Side-chain swaps in a minibinder against a glutaredoxin domain

This site asks a binder to cover exposed rings without stranding the polar groups around them. On the target, a eukaryotic glutaredoxin domain-containing protein, a tryptophan, a proline and a tyrosine lie among charged side chains and loops with open backbone groups.

Target sequence: MAAKYQTQVKELVSANPVMVFSKSWCPYCRQAKQTLDNENVEHTDLELDQIDVGDAIQSAIYELTSQRTVPAIFIGGNFVGGNSDLQALKRNGQLKALLQQAFP

The starting binder, a 90-residue helical miniprotein: GKEFFEEIKEKVKSQLDYYFENGIDVEYLEKAFKNEDNFLEFVLQVMYEDYGYDEDLVYNYFEENPEDLKELFLKIKKRFKEKKREWKSR

A model of the two together, with the target as the first chain:
Amino acid sequence: MAAKYQTQVKELVSANPVMVFSKSWCPYCRQAKQTLDNENVEHTDLELDQIDVGDAIQSAIYELTSQRTVPAIFIGGNFVGGNSDLQALKRNGQLKALLQQAFP
Amino acid sequence: GKEFFEEIKEKVKSQLDYYFENGIDVEYLEKAFKNEDNFLEFVLQVMYEDYGYDEDLVYNYFEENPEDLKELFLKIKKRFKEKKREWKSR
């Protein structure tokens, strides 16, 4: 059961250069998406509050990353973290390079 | 302990007030207050994203003290409704 959803998370992350696990009511998710929009990159968002297996997927993300909350952001298959982690990458100048690497 | 709970309460209350002072979209906050599960995630988000607390530290506190989560939920929801009325009346 848990292995099924961990596999699903890994497949989504590998198939999508920027993958955002999100909830539609979350202001930190909105801020993260706005930051990615401002970088002019495609990002794929899965709104966990809008799907039946959302809680199971979120639990699988916790098992894989140790993060309990959304947004859970992956760039180029690598876990970035939440919104504050994304903002830190922008502030330290690393975000553009990570995004360029994710879109060869 | 109870000192940690008071710290969580203070920071969550302060972040709620910040949202009203800065005109952030409160409709998302209404969904966070829909139930205790959404509210717990909101608390974890505030404590982690805004204040840098370990999510597991906060989560485990409320797992061990579920009545404190219920108390916080009711108190912060009441404050949200009070602040929303004041904000809309001006």
């Amino acid at each position: 059961m848990a292995a099924k959803y961990q596999t699903q998370v890994k497949e989504l992350v590998s198939a999508n250069p920027v993958m955002v696990f999100s909830k539609s009511w979350c202001p930190y998710c909105r801020q993260a998406k706005q930051t990615l929009d401002n970088e002019n990159v495609e990002h794929t968002d899965l709104e966990l509050d809008q799907i039946d297996v959302g809680d199971a997927i979120q639990s699988a993300i916790y098992e894989l990353t140790s993060q309990r909350t959304v947004p859970a952001i992956f760039i180029g298959g690598n876990f970035v973290g939440g919104n504050s982690d994304l903002q830190a990458l922008k502030r330290n100048g690393q975000l553009k390079a990570l995004l360029q690497q994710a879109f060869p | 302990g109870k000192e940690f709970f008071e710290e969580i309460k203070e920071k969550v209350k302060s972040q709620l007030d910040y949202y009203f002072e800065n005109g952030i979209d409160v409709e998302y906050l209404e969904k966070a207050f829909k139930n205790e599960d959404n509210f717990l995630e909101f608390v974890l988000q505030v404590m982690y994203e805004d204040y840098g607390y370990d999510e597991d530290l906060v989560y485990n506190y409320f797992e061990e003290n579920p009545e404190d989560l219920k108390e916080l939920f009711l108190k912060i929801k009441k404050r949200f409704k009070e602040k929303k009325r004041e904000w809309k009346s001006r």

Every structure and every effect on binding here is a computational prediction, and none is measured.

At the start, binder helices 1 and 2 and the loop between them face target Trp25, Pro27, Tyr28 and Arg30. Helix 3 crosses the site from target Lys23 to Asp85, and helix 4 lies against target Arg68 and Thr69. Each round makes swaps in the current lead, the best binder so far, and is judged against it.

Round 1. Note re Y19F+D25N: predicted affinity for the target improves. In binder helix 1, Phe19 lacks the hydroxyl that bonded to target Tyr28, and in the loop, Asn25 gives up a salt bridge to target Arg30. Both now only graze the target. Binder Glu27 gains contact with target Trp25, while binder Glu41 loses its packing against target Lys23. These contacts do not explain the gain. The variant becomes the current lead.

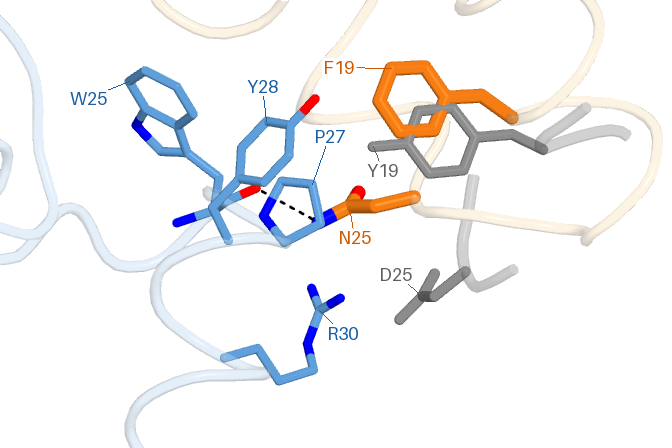
Y19F+D25N, with old side chains in gray, new ones in orange, and target Trp25, Pro27, Tyr28 and Arg30 in blue. The close-ups each come from a single predicted structure, whose polar contacts are dashed; some don't hold up in repeat predictions, and the text doesn't count them.

Round 2. Note on F19Q+D56L: predicted binding goes down. Binder Gln19 loses even the light touch of the phenylalanine. In helix 4, Asp56 had a salt bridge to target Arg68 and a hydrogen bond to target Tyr62, and leucine makes no lasting contact in their place. The lost charge pair is a plausible cost, though the lost ring may matter too. Neither swap is kept.

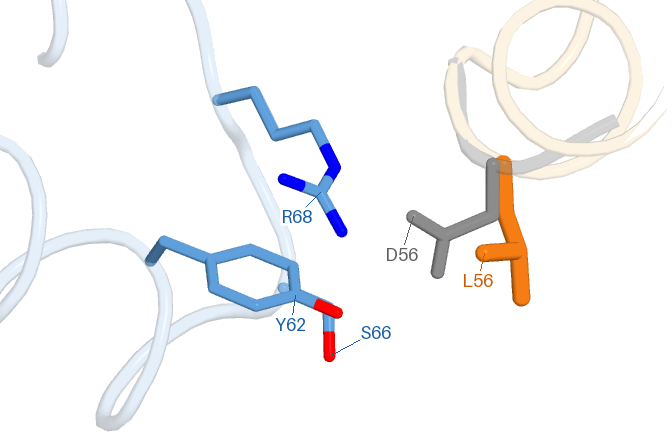
D56L beside target Tyr62, Ser66 and Arg68.

Round 3. The binder is modified through E55D+Y59N, and its predicted affinity falls. Glu55 in helix 4 lies along target Gln67, Arg68 and Thr69, bonding to the Arg68 backbone and to Thr69. Aspartate, one methylene shorter, reaches only Arg68. Binder Asn59 still meets that arginine, with less surface than tyrosine offers. Shorter reach probably contributes, and the current lead stays.

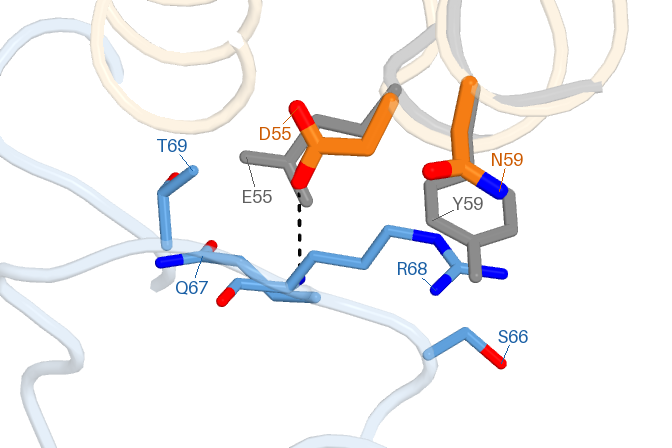
E55D+Y59N against the target loop from Ser66 to Thr69.

Round 4. Under N25Y+Y28N, computed affinity goes up. In the binder loop, Tyr25 rests on target Pro27 and Arg30, where asparagine made little contact. In helix 2, binder Asn28 largely gives up the old tyrosine's packing on target Trp25 and Pro27. Other binder residues move into contact: Phe19 and Leu29 with that proline, and Ala32 with the tryptophan, which Glu27 leaves. Removing a bulky ring may let these nonpolar groups seat more closely. Both swaps enter the current lead.

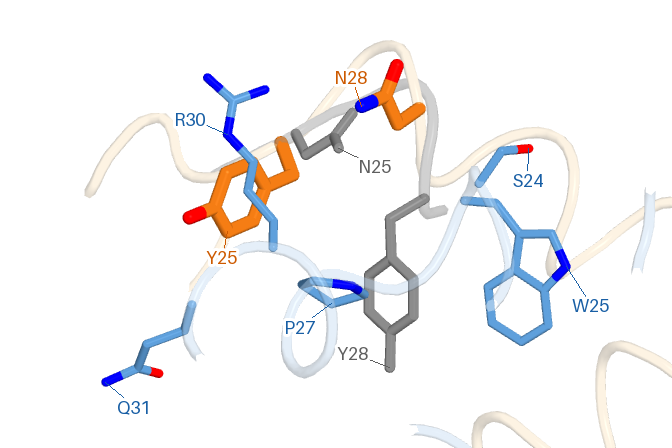
N25Y+Y28N, with the old binder laid onto the new pose, near target Ser24, Trp25, Pro27, Arg30 and Gln31.

Round 5. When Y48H+E49Y is modeled, the complex is destabilized. In binder helix 3, His48 loses the tyrosine's hydrogen bond to target Asp85. Binder Glu49 had bonded to the backbone of target Asn83 and Ser84 and to the serine side chain. Tyrosine trades these for broader packing and a bond to target Thr69. The extra surface apparently cannot repay the polar losses, and the pair is dropped.

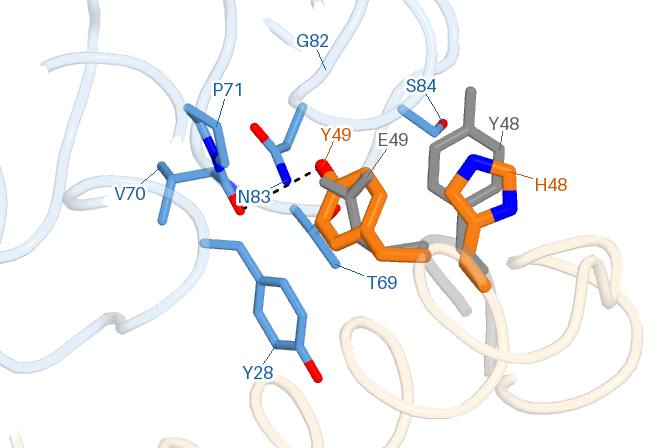
Y48H+E49Y among target Tyr28, Thr69, Pro71, Gly82, Asn83 and Ser84.

Round 6. Note re Y25E+E41D: predicted affinity is left about as it is. Binder Glu25 keeps the packing on target Pro27 and Arg30 and adds a salt bridge to the arginine. In helix 3, Asp41 retains the salt bridge to target Lys23 but loses glutamate's bonds to target Gln58 and the Val70 backbone. Binder Gln45 also loses its bond to that backbone, and binder Leu44 leaves target Arg68. Gains and losses may cancel, or all may be small. The current lead is unchanged.

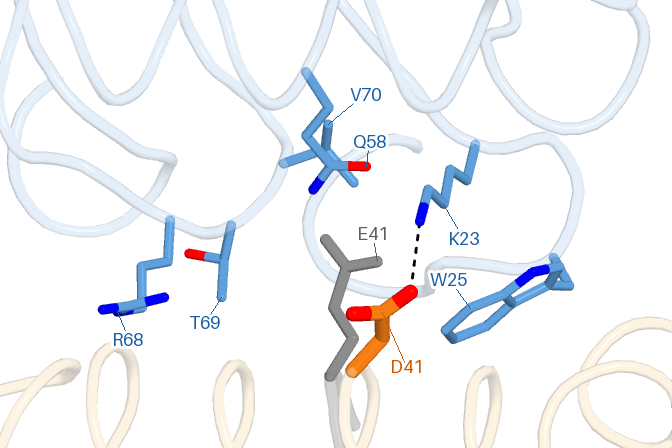
E41D with target Lys23, Trp25, Gln58 and Val70.

Round 7. Note on F19S+L44V: modeled binding goes down. Binder Phe19 had covered target Pro27 and Tyr28, and serine holds neither. In helix 3, Val44 keeps target Thr69 but falls short of Arg68, which leucine reached. That contact also disappears in round 6 without a net penalty, which casts some suspicion on the missing ring, though neither swap is tested alone. Both are discarded.

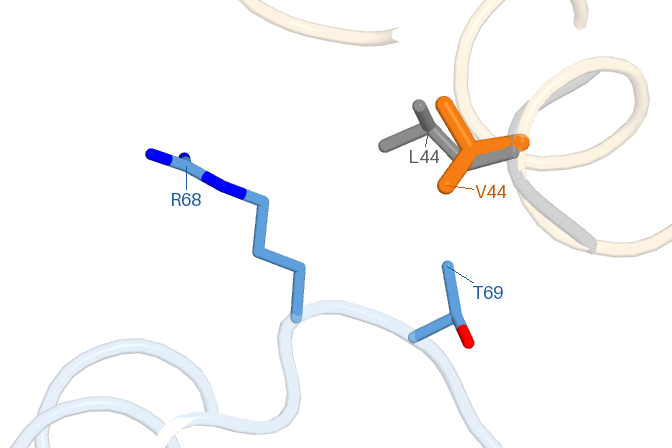
L44V next to target Arg68 and Thr69.

Round 8. With V46A+Y59R in the binder, expected affinity falls sharply. Position 46 in helix 3 only brushes target Tyr28 as either residue. Binder Arg59 still lies against target Arg68, as the tyrosine did, but now sets one positive charge beside another, and binder Leu44 loses contact with the same target residue. Repulsion is the likeliest cause, although the smaller alanine could also loosen the binder's own packing. The current lead stands.

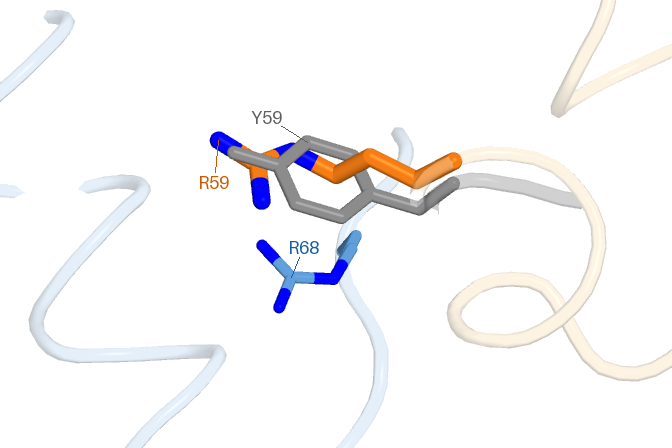
Y59R alongside target Arg68.

Round 9. Under Y25E+K31E, predicted affinity holds roughly steady. Binder Glu25 again pairs with target Arg30 while keeping contact with target Pro27. In helix 2, Glu31 leans on target Trp25 as lysine did, which suggests that this contact uses the side chain's methylenes more than its charge. The swaps are not carried forward.

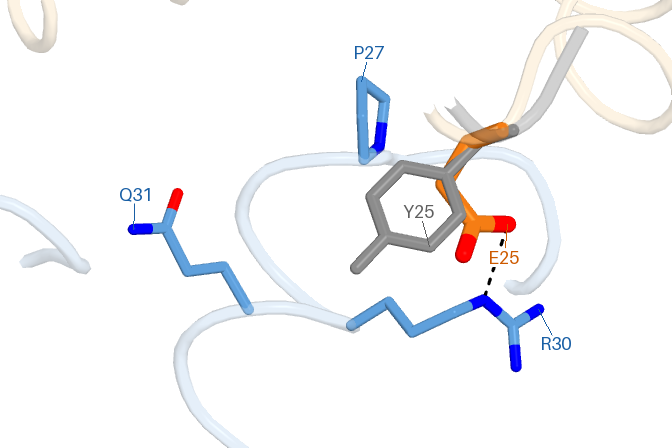
Y25E facing target Pro27, Arg30 and Gln31.

Round 10. When A32M+E41L is modeled, the complex loses stability. Binder Met32 touches target Trp25, as alanine did. Binder Leu41 preserves glutamate's packing but cannot form its salt bridge to target Lys23 or its bonds to target Gln58 and Val70. Binder Tyr25 gains contacts along target Ser24 to Cys26, while binder Gln45 leaves the tryptophan. Since aspartate at 41 is tolerated in round 6, the missing charge is a reasonable suspect. Neither swap is retained.

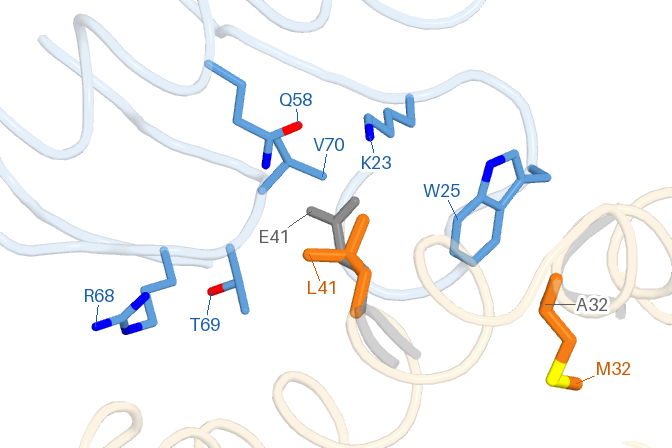
A32M+E41L near target Lys23, Trp25, Gln58, Thr69 and Val70.

Round 11. Note re N28Y+Y48S: computed affinity weakens. The tyrosine restored at binder position 28 meets target Trp25 and bonds to target Arg30, but binder Phe42 loses contact with the tryptophan. Binder Ser48 is too short to keep the bond to target Asp85. Either the returning bulk or the lost bond could be responsible, and the current lead stays.

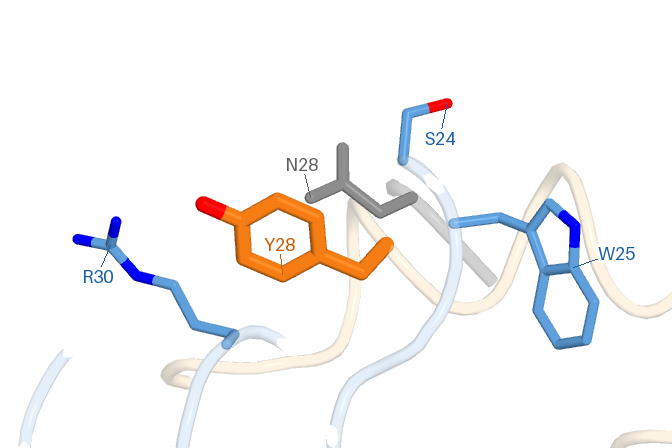
N28Y with target Ser24, Trp25 and Arg30.

Round 12. Note on Y25D+F73L: predicted binding stays about where it is. Binder Asp25 keeps contact with target Pro27 and Arg30 and forms a salt bridge to the latter. Position 73 in helix 5 has no lasting target contact before or after. As in rounds 6 and 9, an acid at binder position 25 brings no evident advantage over tyrosine. The variant is set aside.

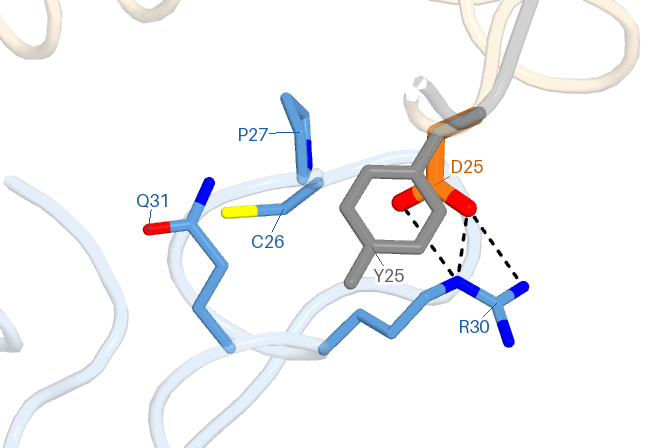
Y25D beside target Cys26, Pro27, Arg30 and Gln31.

Round 13. The binder is changed through E49K+E55R, and its predicted affinity falls steeply. The two glutamates had hydrogen-bonded to separate stretches of the target, Asn83 and Ser84 for one and Arg68 and Thr69 for the other. The variant cannot be placed reliably on the target, so its new contacts are unknown. Positive side chains cannot accept hydrogen bonds as carboxylates do, and binder Arg55 may also be repelled by target Arg68. The current lead remains.

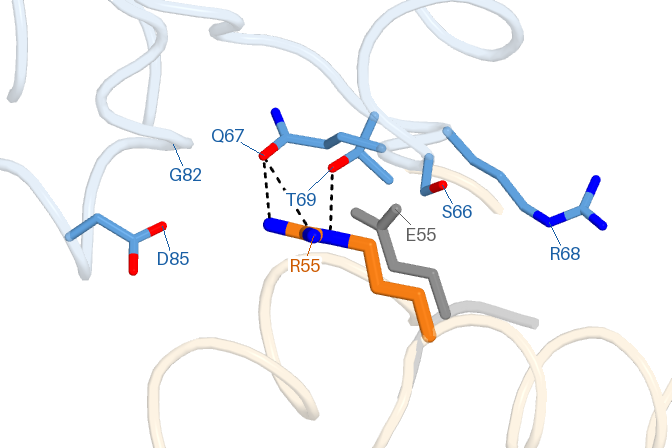
E55R with target Ser66 to Thr69, Gly82 and Asp85.

Round 14. Under N38I+E49W, modeled affinity goes down a long way. Position 38 in helix 3 touches target Trp25 as either residue. Binder Trp49 spreads over target Tyr28, Gln67, Gly82 and Ser84 but makes none of glutamate's hydrogen bonds, and its neighbor Tyr48 loses the bond to target Asp85. New bonds from binder Lys31 and Glu55 do not rescue the design. As in round 5, a large ring seems a poor substitute for the carboxylate. Both swaps are dropped.

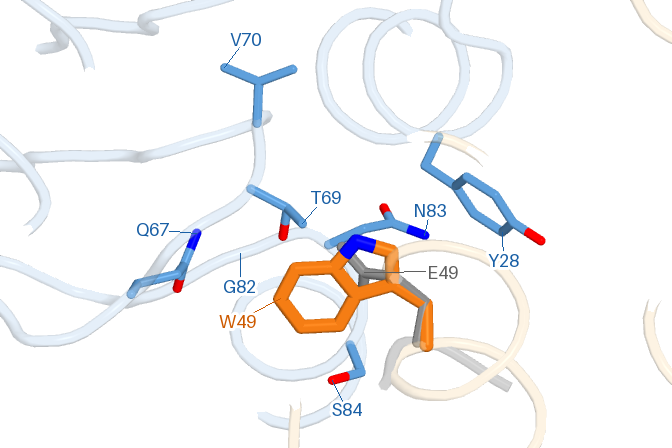
E49W among target Tyr28, Gln67, Gly82, Asn83 and Ser84.

Round 15. When E49D+D50G is modeled, the complex is essentially unaffected. Binder Asp49 keeps the bonds to target Asn83 and Ser84, suggesting that the carboxylate matters more here than chain length. Next to it in helix 3, Gly50 gives up aspartate's packing and hydrogen bond with target Tyr28. Binder Gln15 picks up a bond to that tyrosine, perhaps compensating. The current lead is retained.

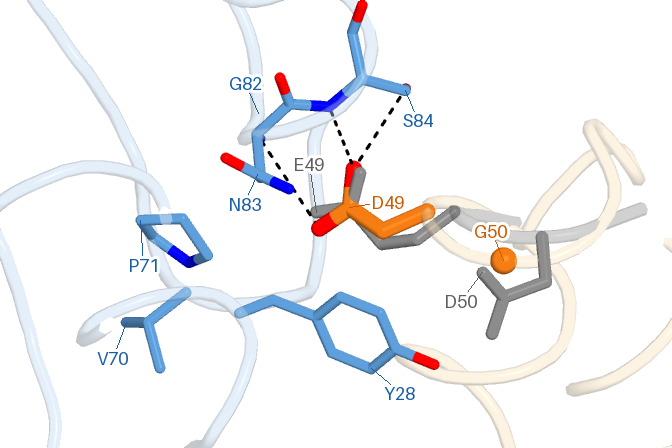
E49D+D50G near target Tyr28, Gly82, Asn83 and Ser84.

Round 16. Note re L44M+Q45M: expected affinity is left much as it is. Binder Met44 covers target Arg68 and Thr69, as leucine did. Binder Met45 loses glutamine's bond to the target Val70 backbone but extends its packing from target Trp25, Tyr28 and Thr69 to include Cys26 and Val70. A flexible, unbranched chain may recover in fit what it loses in bonding. Neither swap is adopted.

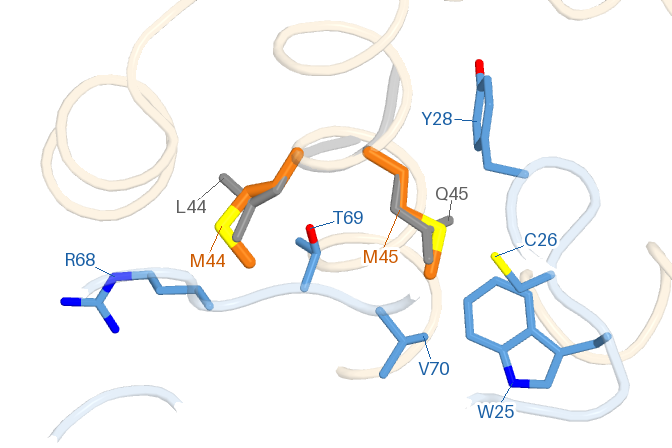
L44M+Q45M against target Trp25, Cys26, Tyr28, Arg68, Thr69 and Val70.

Round 17. Note on Y25N+D50K: predicted binding goes up. Binder Asn25 keeps the packing on target Pro27 and Arg30 and adds hydrogen bonds to that arginine and to the backbone of target Ser24, Trp25 and Cys26. Binder Ile24 now meets target Pro27 and Gln31, and binder Gln45 reaches target Cys26. Binder Lys50 loses aspartate's bond to target Tyr28 and only skims the ring. The amide's network is an attractive explanation, but asparagine made no such bonds in round 1, so it probably depends on the changes at binder position 28, 50 or both. This variant becomes the current lead.

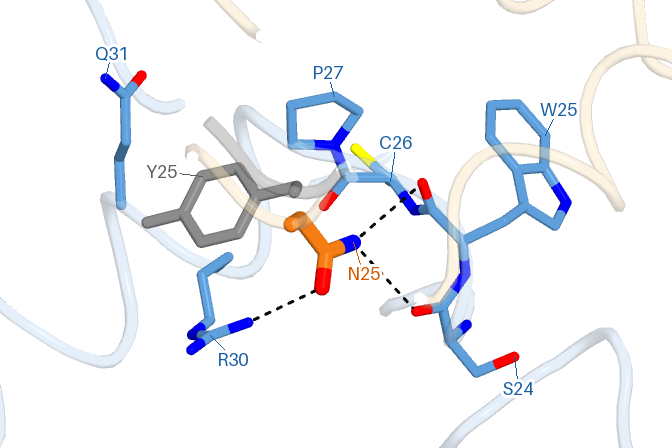
Y25N with target Ser24, Trp25, Cys26, Pro27 and Arg30.

Round 18. With the binder modified by Q45L+E55S, predicted affinity falls. Binder Leu45 keeps glutamine's packing without its bond to target Val70. Binder Ser55 touches only target Arg68 and loses glutamate's hydrogen bonds. Farther off, binder Asn25 sheds part of its backbone network, and binder Ile24 leaves target Gln31. Because the bond from position 45 is lost without net cost in rounds 6 and 16, shortening position 55 is the likelier problem, though leucine's branching may contribute. The pair is not kept.

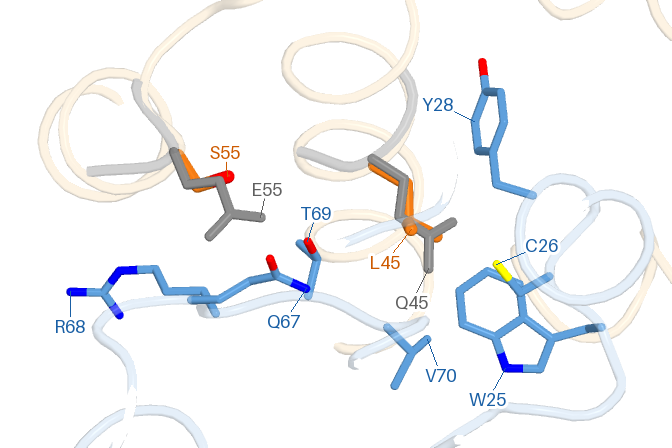
Q45L+E55S near target Trp25, Cys26, Tyr28 and Gln67 to Val70.

The best design overall is the lead from round 17. It differs from the start by Y19F+D25N+Y28N+D50K, is predicted to bind far better, and has a confidently modeled interface.

Its sequence: GKEFFEEIKEKVKSQLDYFFENGINVENLEKAFKNEDNFLEFVLQVMYEKYGYDEDLVYNYFEENPEDLKELFLKIKKRFKEKKREWKSR

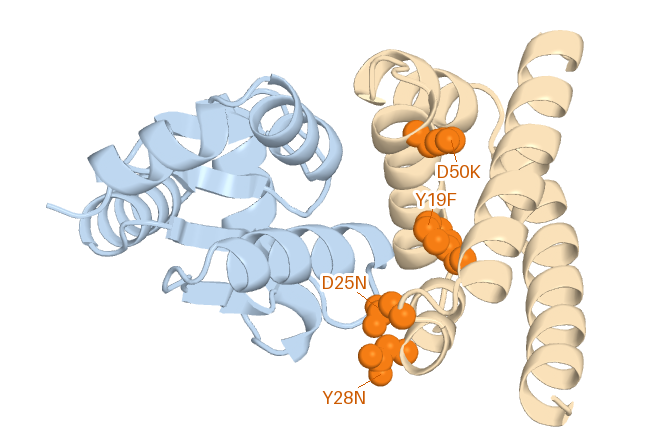
The whole final complex, with the target in pale blue, the binder in pale orange and the side chains that differ from the start as orange spheres.

The predictions favor a binder that brings carboxylates to the target's polar groups, although paired swaps make each assignment an inference. Binder position 49 suits glutamate or aspartate, bonded to target Asn83 and Ser84. Position 55 appears to need glutamate's full reach to engage target Arg68 and Thr69, and position 41 favors an acid opposite target Lys23. Around target Arg68, the preferred binder residues are Asp56, Tyr59 and leucine or methionine at 44. Binder Tyr48 supplies the reach to target Asp85, and position 45 accepts glutamine or methionine.

Over target Trp25, Pro27 and Tyr28, the predictions favor nonpolar cover from binder Phe19, Leu29, Ala32 and Phe42, with asparagine preferred to tyrosine at binder position 28. Binder position 25 tolerates several side chains, with an asparagine bonded to the target backbone in the best design, and position 50 need not be acidic. The changes to avoid in the binder are positive charge beside target Arg68, large rings or lysine at 49, leucine in place of the acids at 41 and 56, and shortened side chains at 19, 48 and 55.